The target was a thiol-disulfide isomerase-like thioredoxin from Pseudomonadota.

Target sequence: MRRRDVLAGVLALAASPASARPPIPNHGTPRDLLSPPFVDGDGRNLTLADFEGRVVLLNIWATWCPPCREEMPTLDALQARLGGSDFHVLPLSIDRAGLEPVRRFYRETGIRNLDLYIAEDTRAMLALAVVGLPTTILIDRIGRERGRLAGPAEWNSPEAVAQISALIDERKQ

Starting minibinder sequence: QYEDIREELDELFRELRREDLTEEELQELFRRYMRLARRFMRRRERSGRPDREAMRLLRKFARFFDEFLDKRDEFQRRQ

Predicted complex (target, then binder):
Amino acid sequence: MRRRDVLAGVLALAASPASARPPIPNHGTPRDLLSPPFVDGDGRNLTLADFEGRVVLLNIWATWCPPCREEMPTLDALQARLGGSDFHVLPLSIDRAGLEPVRRFYRETGIRNLDLYIAEDTRAMLALAVVGLPTTILIDRIGRERGRLAGPAEWNSPEAVAQISALIDERKQ
Amino acid sequence: QYEDIREELDELFRELRREDLTEEELQELFRRYMRLARRFMRRRERSGRPDREAMRLLRKFARFFDEFLDKRDEFQRRQ
């Protein structure tokens, strides 16, 4: 018996590595998710339906929210690592001042892999059943919610990457 | 079962509506709000079922958030 029993041989991709838990609790059964309208950095009107086909990590945040600001670099790193045709980080700002504070924040902190998204109406938060910041929602390729986390996380951690990669791989059949 | 959360949220509303609230106090109040909101959402997730009490409380949290944003905007306009 190798050290595998202690360290779980599938730990990199499976939910039960010897040392870590996935950051987002799993709902067990996927849930329908109501999409508010939002706008990207080019002024295009979007909903979550525009991202079907990809696993989406939806992050509800604001530039004035300290724990939001602290975790954004880890979301940027995650997007650099996994972003593409299979996965997208969607940082949805609720800043009432529009995208200018978001653009400034990205410049000041060196964010270079995240796109710009904004919902200027707090009704968007209520539609998503979000009342605190940050809140992060994991969405499968067909637009259903698999789990959500209230509060910040280390999104480029091995645990987060493993959780997200496992969901990406579900679509390979 | 949200009575403790509702009572704490009511206290936060009273604090938010004080005439003499400073910007530093507003930021501290929002940190207290966020901890309470996190506690509510975790409890709601453990329930796993929609219910009217949870929905009503969700709307009350949203009202606080809107009032907080209004207050924050007032402070920014003074500068």
């Amino acid at each position: 018996m190798r050290r595998r029993d202690v360290l779980a041989g599938v730990l990199a991709l499976a939910a039960s590595p010897a040392s870590a838990r996935p950051p987002i609790p799993n709902h067990g059964t996927p849930r329908d998710l109501l999409s508010p309208p939002f706008v990207d950095g080019d002024g295009r009107n979007l909903t979550l339906a525009d991202f079907e086909g990809r696993v989406v990590l939806l992050n509800i945040w604001a530039t004035w929210c300290p724990p939001c600001r602290e975790e954004m670099p880890t979301l940027d790193a995650l997007q650099a690592r996994l972003g593409g045709s299979d996965f997208h980080v969607l940082p949805l700002s609720i800043d009432r001042a529009g995208l200018e504070p978001v653009r400034r924040f990205y410049r000041e902190t060196g964010i270079r892999n995240l796109d710009l998204y904004i919902a200027e109406d707090t009704r968007a938060m209520l539609a998503l059943a979000v009342v605190g910041l940050p809140t992060t929602i994991l969405i499968d390729r067909i637009g259903r919610e698999r789990g959500r986390l209230a509060g910040p996380a280390e999104w480029n951690s091995p645990e987060a990457v493993a959780q997200i990669s496992a969901l990406i791989d579900e679509r390979k059949q | 079962q949200y009575e403790d959360i509702r009572e704490e949220l009511d206290e936060l509303f009273r604090e938010l509506r004080r005439e003499d609230l400073t910007e530093e106090e507003l930021q501290e109040l929002f940190r207290r709000y966020m901890r309470l909101a996190r506690r509510f959402m975790r409890r709601r997730e453990r329930s796993g079922r929609p219910d009217r009490e949870a929905m009503r409380l969700l709307r009350k949290f949203a009202r606080f958030f809107d009032e907080f944003l209004d207050k924050r905007d007032e402070f920014q306009r003074r500068q």

All structures and outcomes described here were predicted by computation, and none was measured.

The first design, M41L/E45R, was predicted to bind far worse than its parent, the starting sequence. In the binder's second helix, M41 had rested against target V131, while E45 hydrogen-bonded to target H27 and paired with R31. The variant could not be placed reliably on the target. Repulsion between the new arginine and R31 was a plausible cause, although the mutations were not separated.

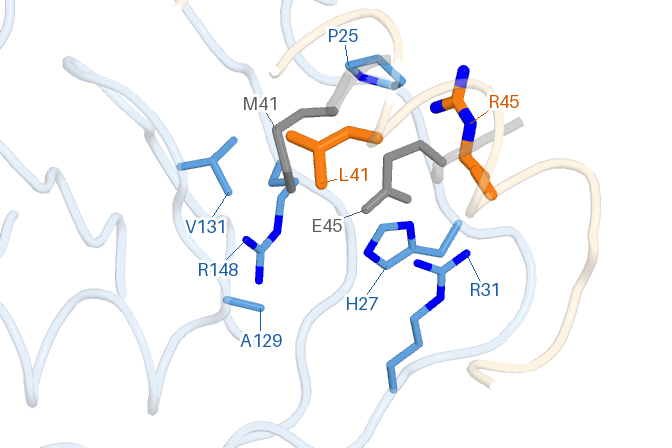
M41L/E45R near target H27, R31, V131 and R148, with old side chains in gray, new ones in orange and target residues in blue. The close-ups each come from a single predicted structure, whose polar contacts are dashed; only those that persist from model to model count as bonds in the text.

The A62V/D66S variant was predicted to bind better and became the parent. In the third helix, A62 had only grazed target L126, whereas valine reached T122, M125 and L126, probably filling a largely nonpolar space. Serine at binder position 66 kept a hydrogen bond to target R96 but gave up the aspartate's salt bridge and its contacts with T122.

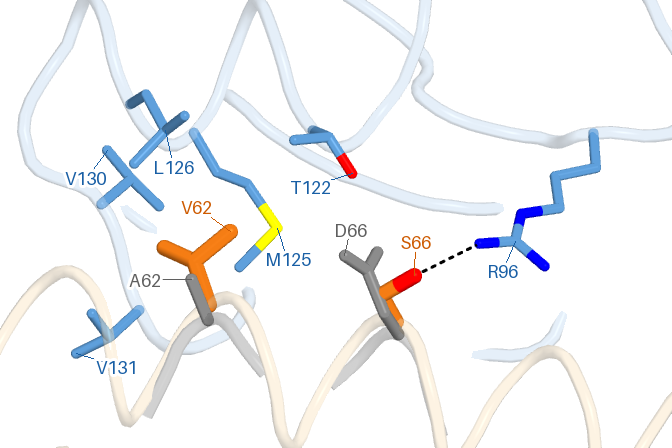
A62V/D66S beside target R96, T122, M125 and L126.

With M41L/G48A/F68S included, the modelled binder fell far below the parent. Leucine preserved the contact with target V131, and loop residue G48 had scarcely touched the target. Serine, however, lost the packing of F68 against target W64, and binder F30 and M34 also lost packing contacts. Loss of the aromatic cluster around W64 was the likeliest explanation.

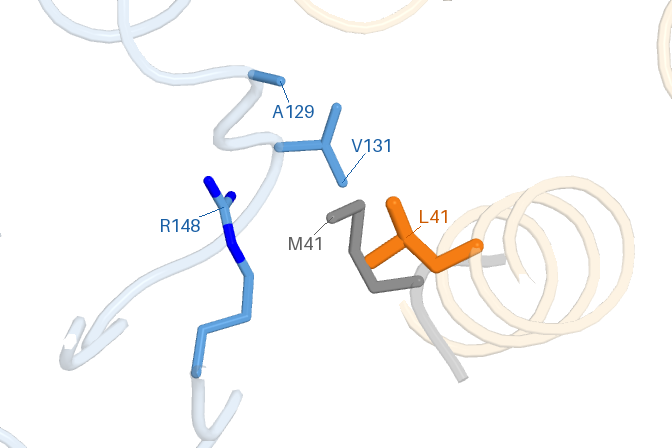
M41L with target A129, V131 and R148.

R44L/E45R/V62A seemed to diminish predicted affinity greatly, and no dependable binding arrangement emerged. It removed a positive charge near target R148, but put another where binder E45 had paired with target R31 and R148, and it withdrew the well-packed valine. Both designs containing E45R had thus fared badly, consistent with charge repulsion.

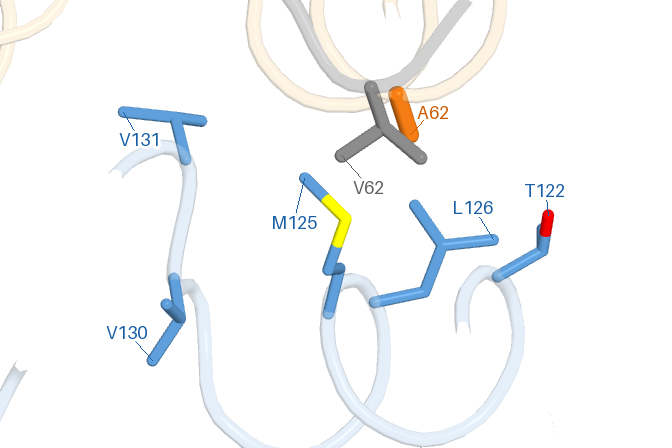
V62A facing target T122, M125 and L126.

For M41Q/E45H/L69I, computed binding was on par with the parent, which was retained. Q41 still met target V131, and I69 kept target W64 and R96, but histidine gave up the salt bridges of E45. New contacts from binder F40 to target V131, and from binder R44 to the backbone of target A129, may have compensated.

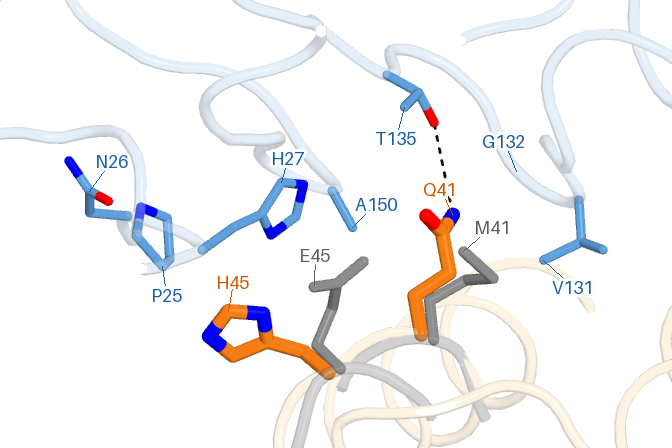
M41Q/E45H near target P25, N26, H27 and V131.

When assessed, L58M/D73W underperformed the parent in the predictions. Methionine added target L126 to the existing contact with A129, whereas tryptophan lost the salt bridge to target R96 and found no stable partner. That bridge had also disappeared in the preceding design without a net penalty, so its loss was an incomplete explanation.

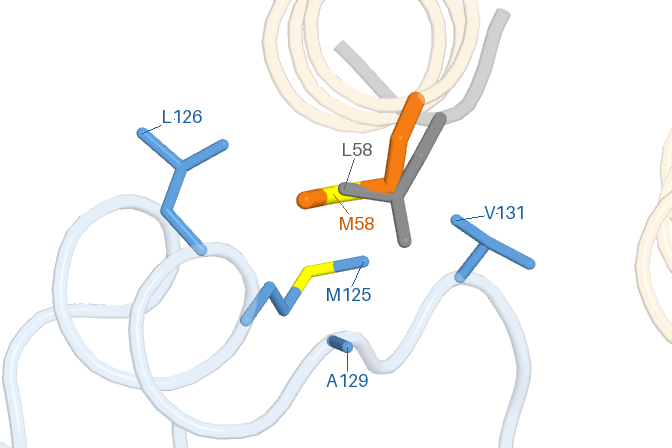
L58M beside target L126 and A129.

The F65M/D73E variant brought neither gain nor loss in predicted binding and was set aside. F65, in the third helix, had touched target W64, I94, M125 and L133, of which methionine kept only M125. E73 lay against target R96 without a salt bridge, and binder S66 gained a backbone hydrogen bond to that arginine. The contacts did not clearly explain why the reduced packing was tolerated.

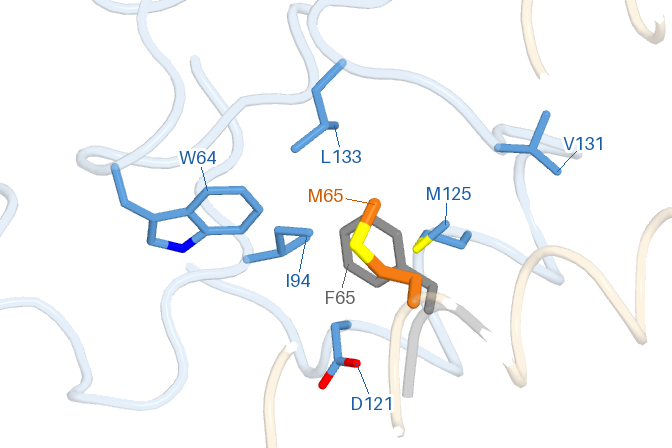
F65M among target W64, I94, M125 and L133.

Carrying R38S/E45D/F65Y, the binder was expected to bind less well than the parent. Position 38 only brushed target A150 with either side chain. Tyrosine kept most of the packing of F65 and hydrogen-bonded to target D121, but binder F68 lost target W64. The shorter D45 no longer formed salt bridges with target R31 and R148. Either disturbance could have contributed.

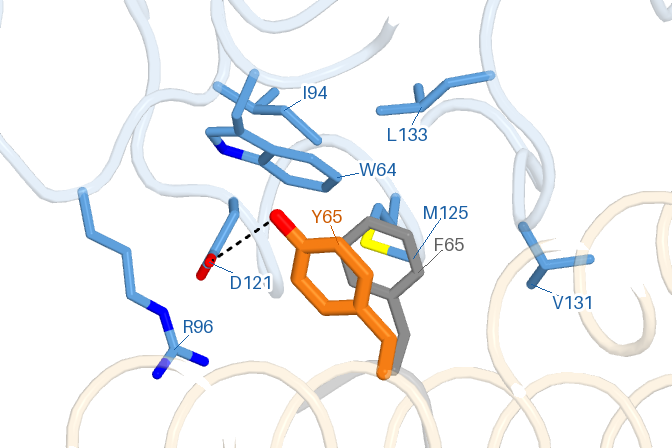
F65Y with target W64, I94, D121 and M125.

Y33V/L58I appeared to lower computed affinity. Y33, in the second helix, had both packed against target V131 and hydrogen-bonded to its backbone, and the short, nonpolar valine did neither. Since I58 kept target A129 and added V131, loss of the tyrosine was the more probable cause.

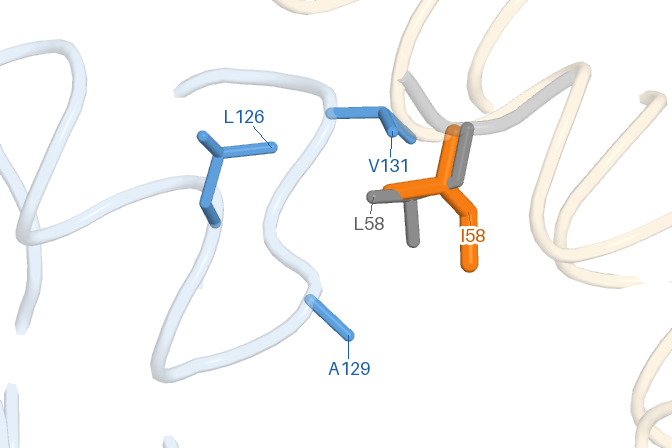
L58I near target A129 and V131.

For Y33H/A37F/V62E, predicted binding was far looser than the parent's. Histidine preserved the hydrogen bond to the backbone of target V131, and F37 reached V131 and A150, but E62 left target T122, M125 and L126 for V131. The binder shifted, separating its F30 from target W64 and its M34 from target L133. Added bulk at position 37, or a charge facing a largely nonpolar patch, could have displaced it.

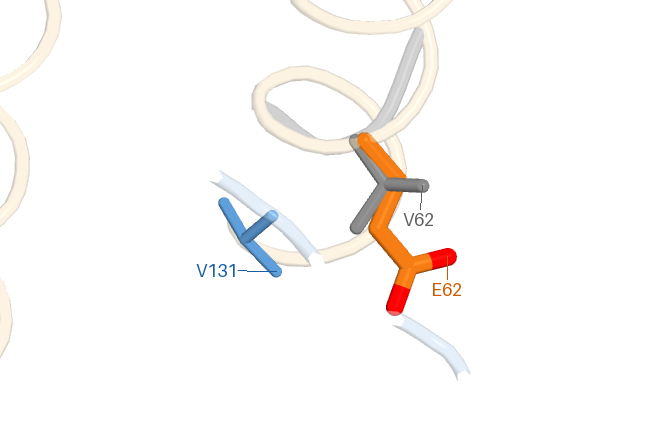
V62E beside target V131, with the old binder superimposed on the new pose.

On evaluation, L26F/M34Q/S66D was predicted to perform like the parent and was not adopted. Binder position 26 remained out of contact, while Q34 added a hydrogen bond to the backbone of target L133. The restored D66 paired with target R96 but lay near target D121, so attraction and repulsion may have cancelled. This hinted that V62 had mattered more than S66 in the earlier gain.

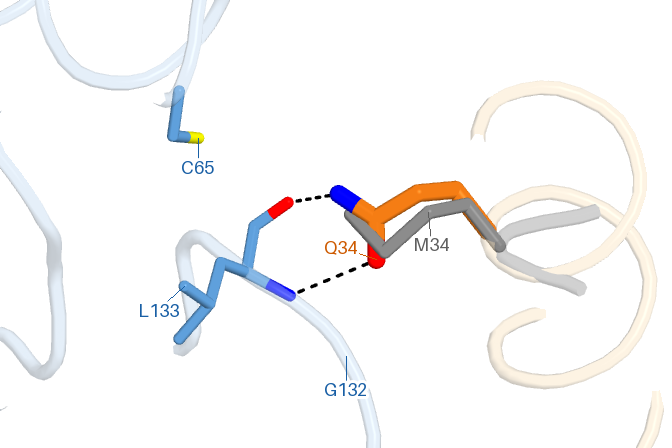
M34Q with target C65, G132 and L133.

The M34Q/M41Q/L69I variant bound better in the predictions and was kept as the new parent. Q34 again hydrogen-bonded to the backbone of target L133, with an amide that methionine lacks, while keeping its packing there. Q41 lay against target R148 and A150 rather than V131, and I69 retained target W64 and R96 but left D121. As in the earlier design containing M41Q/L69I, binder F40 reached target V131 and binder R44 bonded to the backbone of target A129. Each mutation had already appeared in a neutral design, so the gain could be assigned only to the combination.

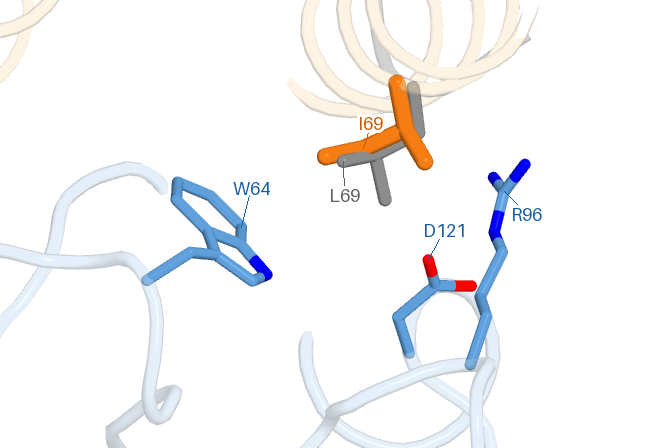
L69I beside target W64, R96 and D121.

With Q34I/L58S present, the binder was predicted to trail this parent by a wide margin. Isoleucine touched target G132 but could not reproduce the hydrogen bond to L133. In the third helix, serine lost nearly all the packing of L58 against target A129 and V131. Weakening the hold of both helices at once may have accounted for the size of the loss.

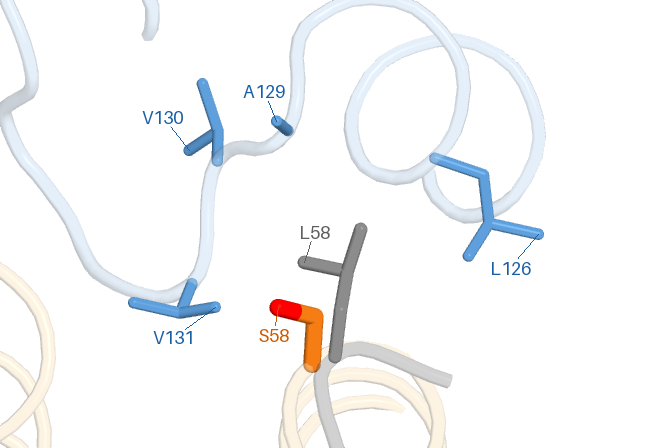
L58S facing target A129 and V131.

E23F/D73E seemed to leave predicted affinity intact, and the parent was unchanged. Binder position 23 made no lasting target contact with either side chain. The longer E73 formed a salt bridge to target R96 that D73 lacked in this parent, again suggesting that this pairing counted for little.

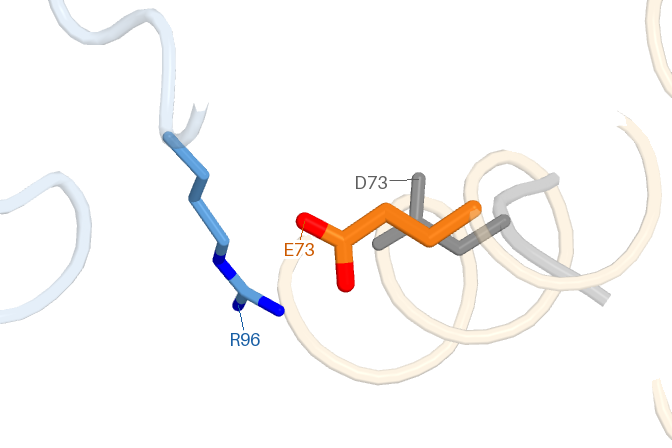
D73E next to target R96.

For L29I/F61M, modelled binding was about level with the parent, and neither mutation was carried forward. Position 29, in the second helix, stayed clear of the target. In the third, methionine lay against target V131 as F61 had, suggesting that a nonpolar side chain sufficed without an aromatic ring.

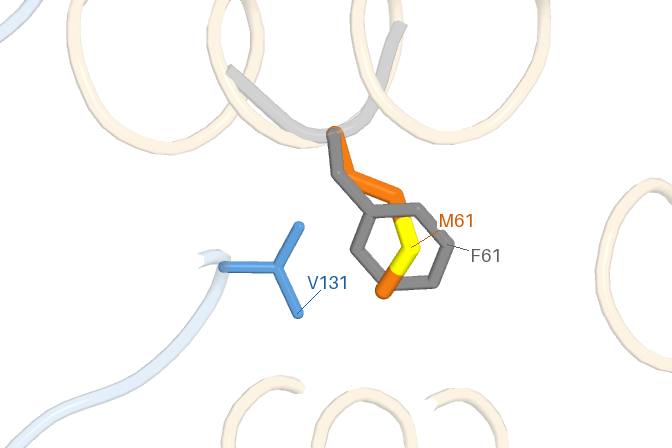
F61M against target V131.

The best design overall therefore carried M34Q/M41Q/A62V/D66S/L69I. It had a confidently modelled interface and was predicted to bind far better than the starting minibinder.

Final sequence: QYEDIREELDELFRELRREDLTEEELQELFRRYQRLARRFQRRRERSGRPDREAMRLLRKFVRFFSEFIDKRDEFQRRQ

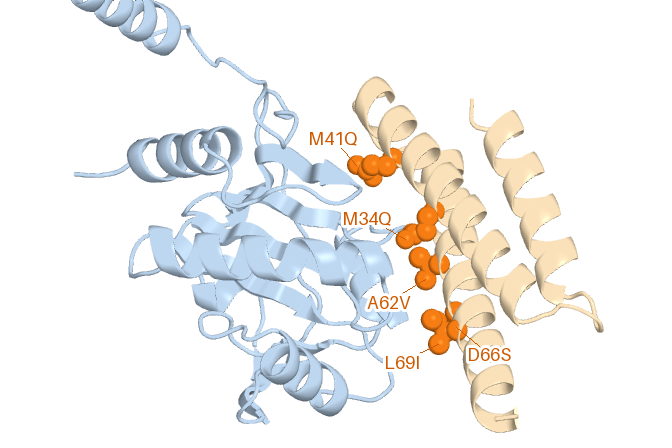
The final complex, with the target in pale blue, the binder in pale orange and side chains that differ from the start as orange spheres.

Taken together, the predictions favored a binder whose second and third helices covered the target's nonpolar surface and bonded to its exposed backbone, although combined mutations left individual roles as inferences. Target W64 was best surrounded by the aromatic binder residues F30, F65 and F68, with an aliphatic side chain at 69. Target V131 suited tyrosine at binder position 33, a small residue at 37 and nonpolar side chains at 40, 58 and 61, while target T122, M125 and L126 suited valine at 62. Glutamines at 34 and 41 were favored together with I69. Among the other polar contacts, binder E45 complemented target H27 and R31, and binder S66 and D70 engaged target R96.

Methionine was tolerated at binder positions 61 and 65, and designs altering the noncontacting positions 23, 26 and 29 offered no gain. The predictions disfavored designs with arginine at 45, glutamate at 62 alongside a bulky residue at 37, or smaller side chains that surrendered the contacts of Y33, L58 or F68.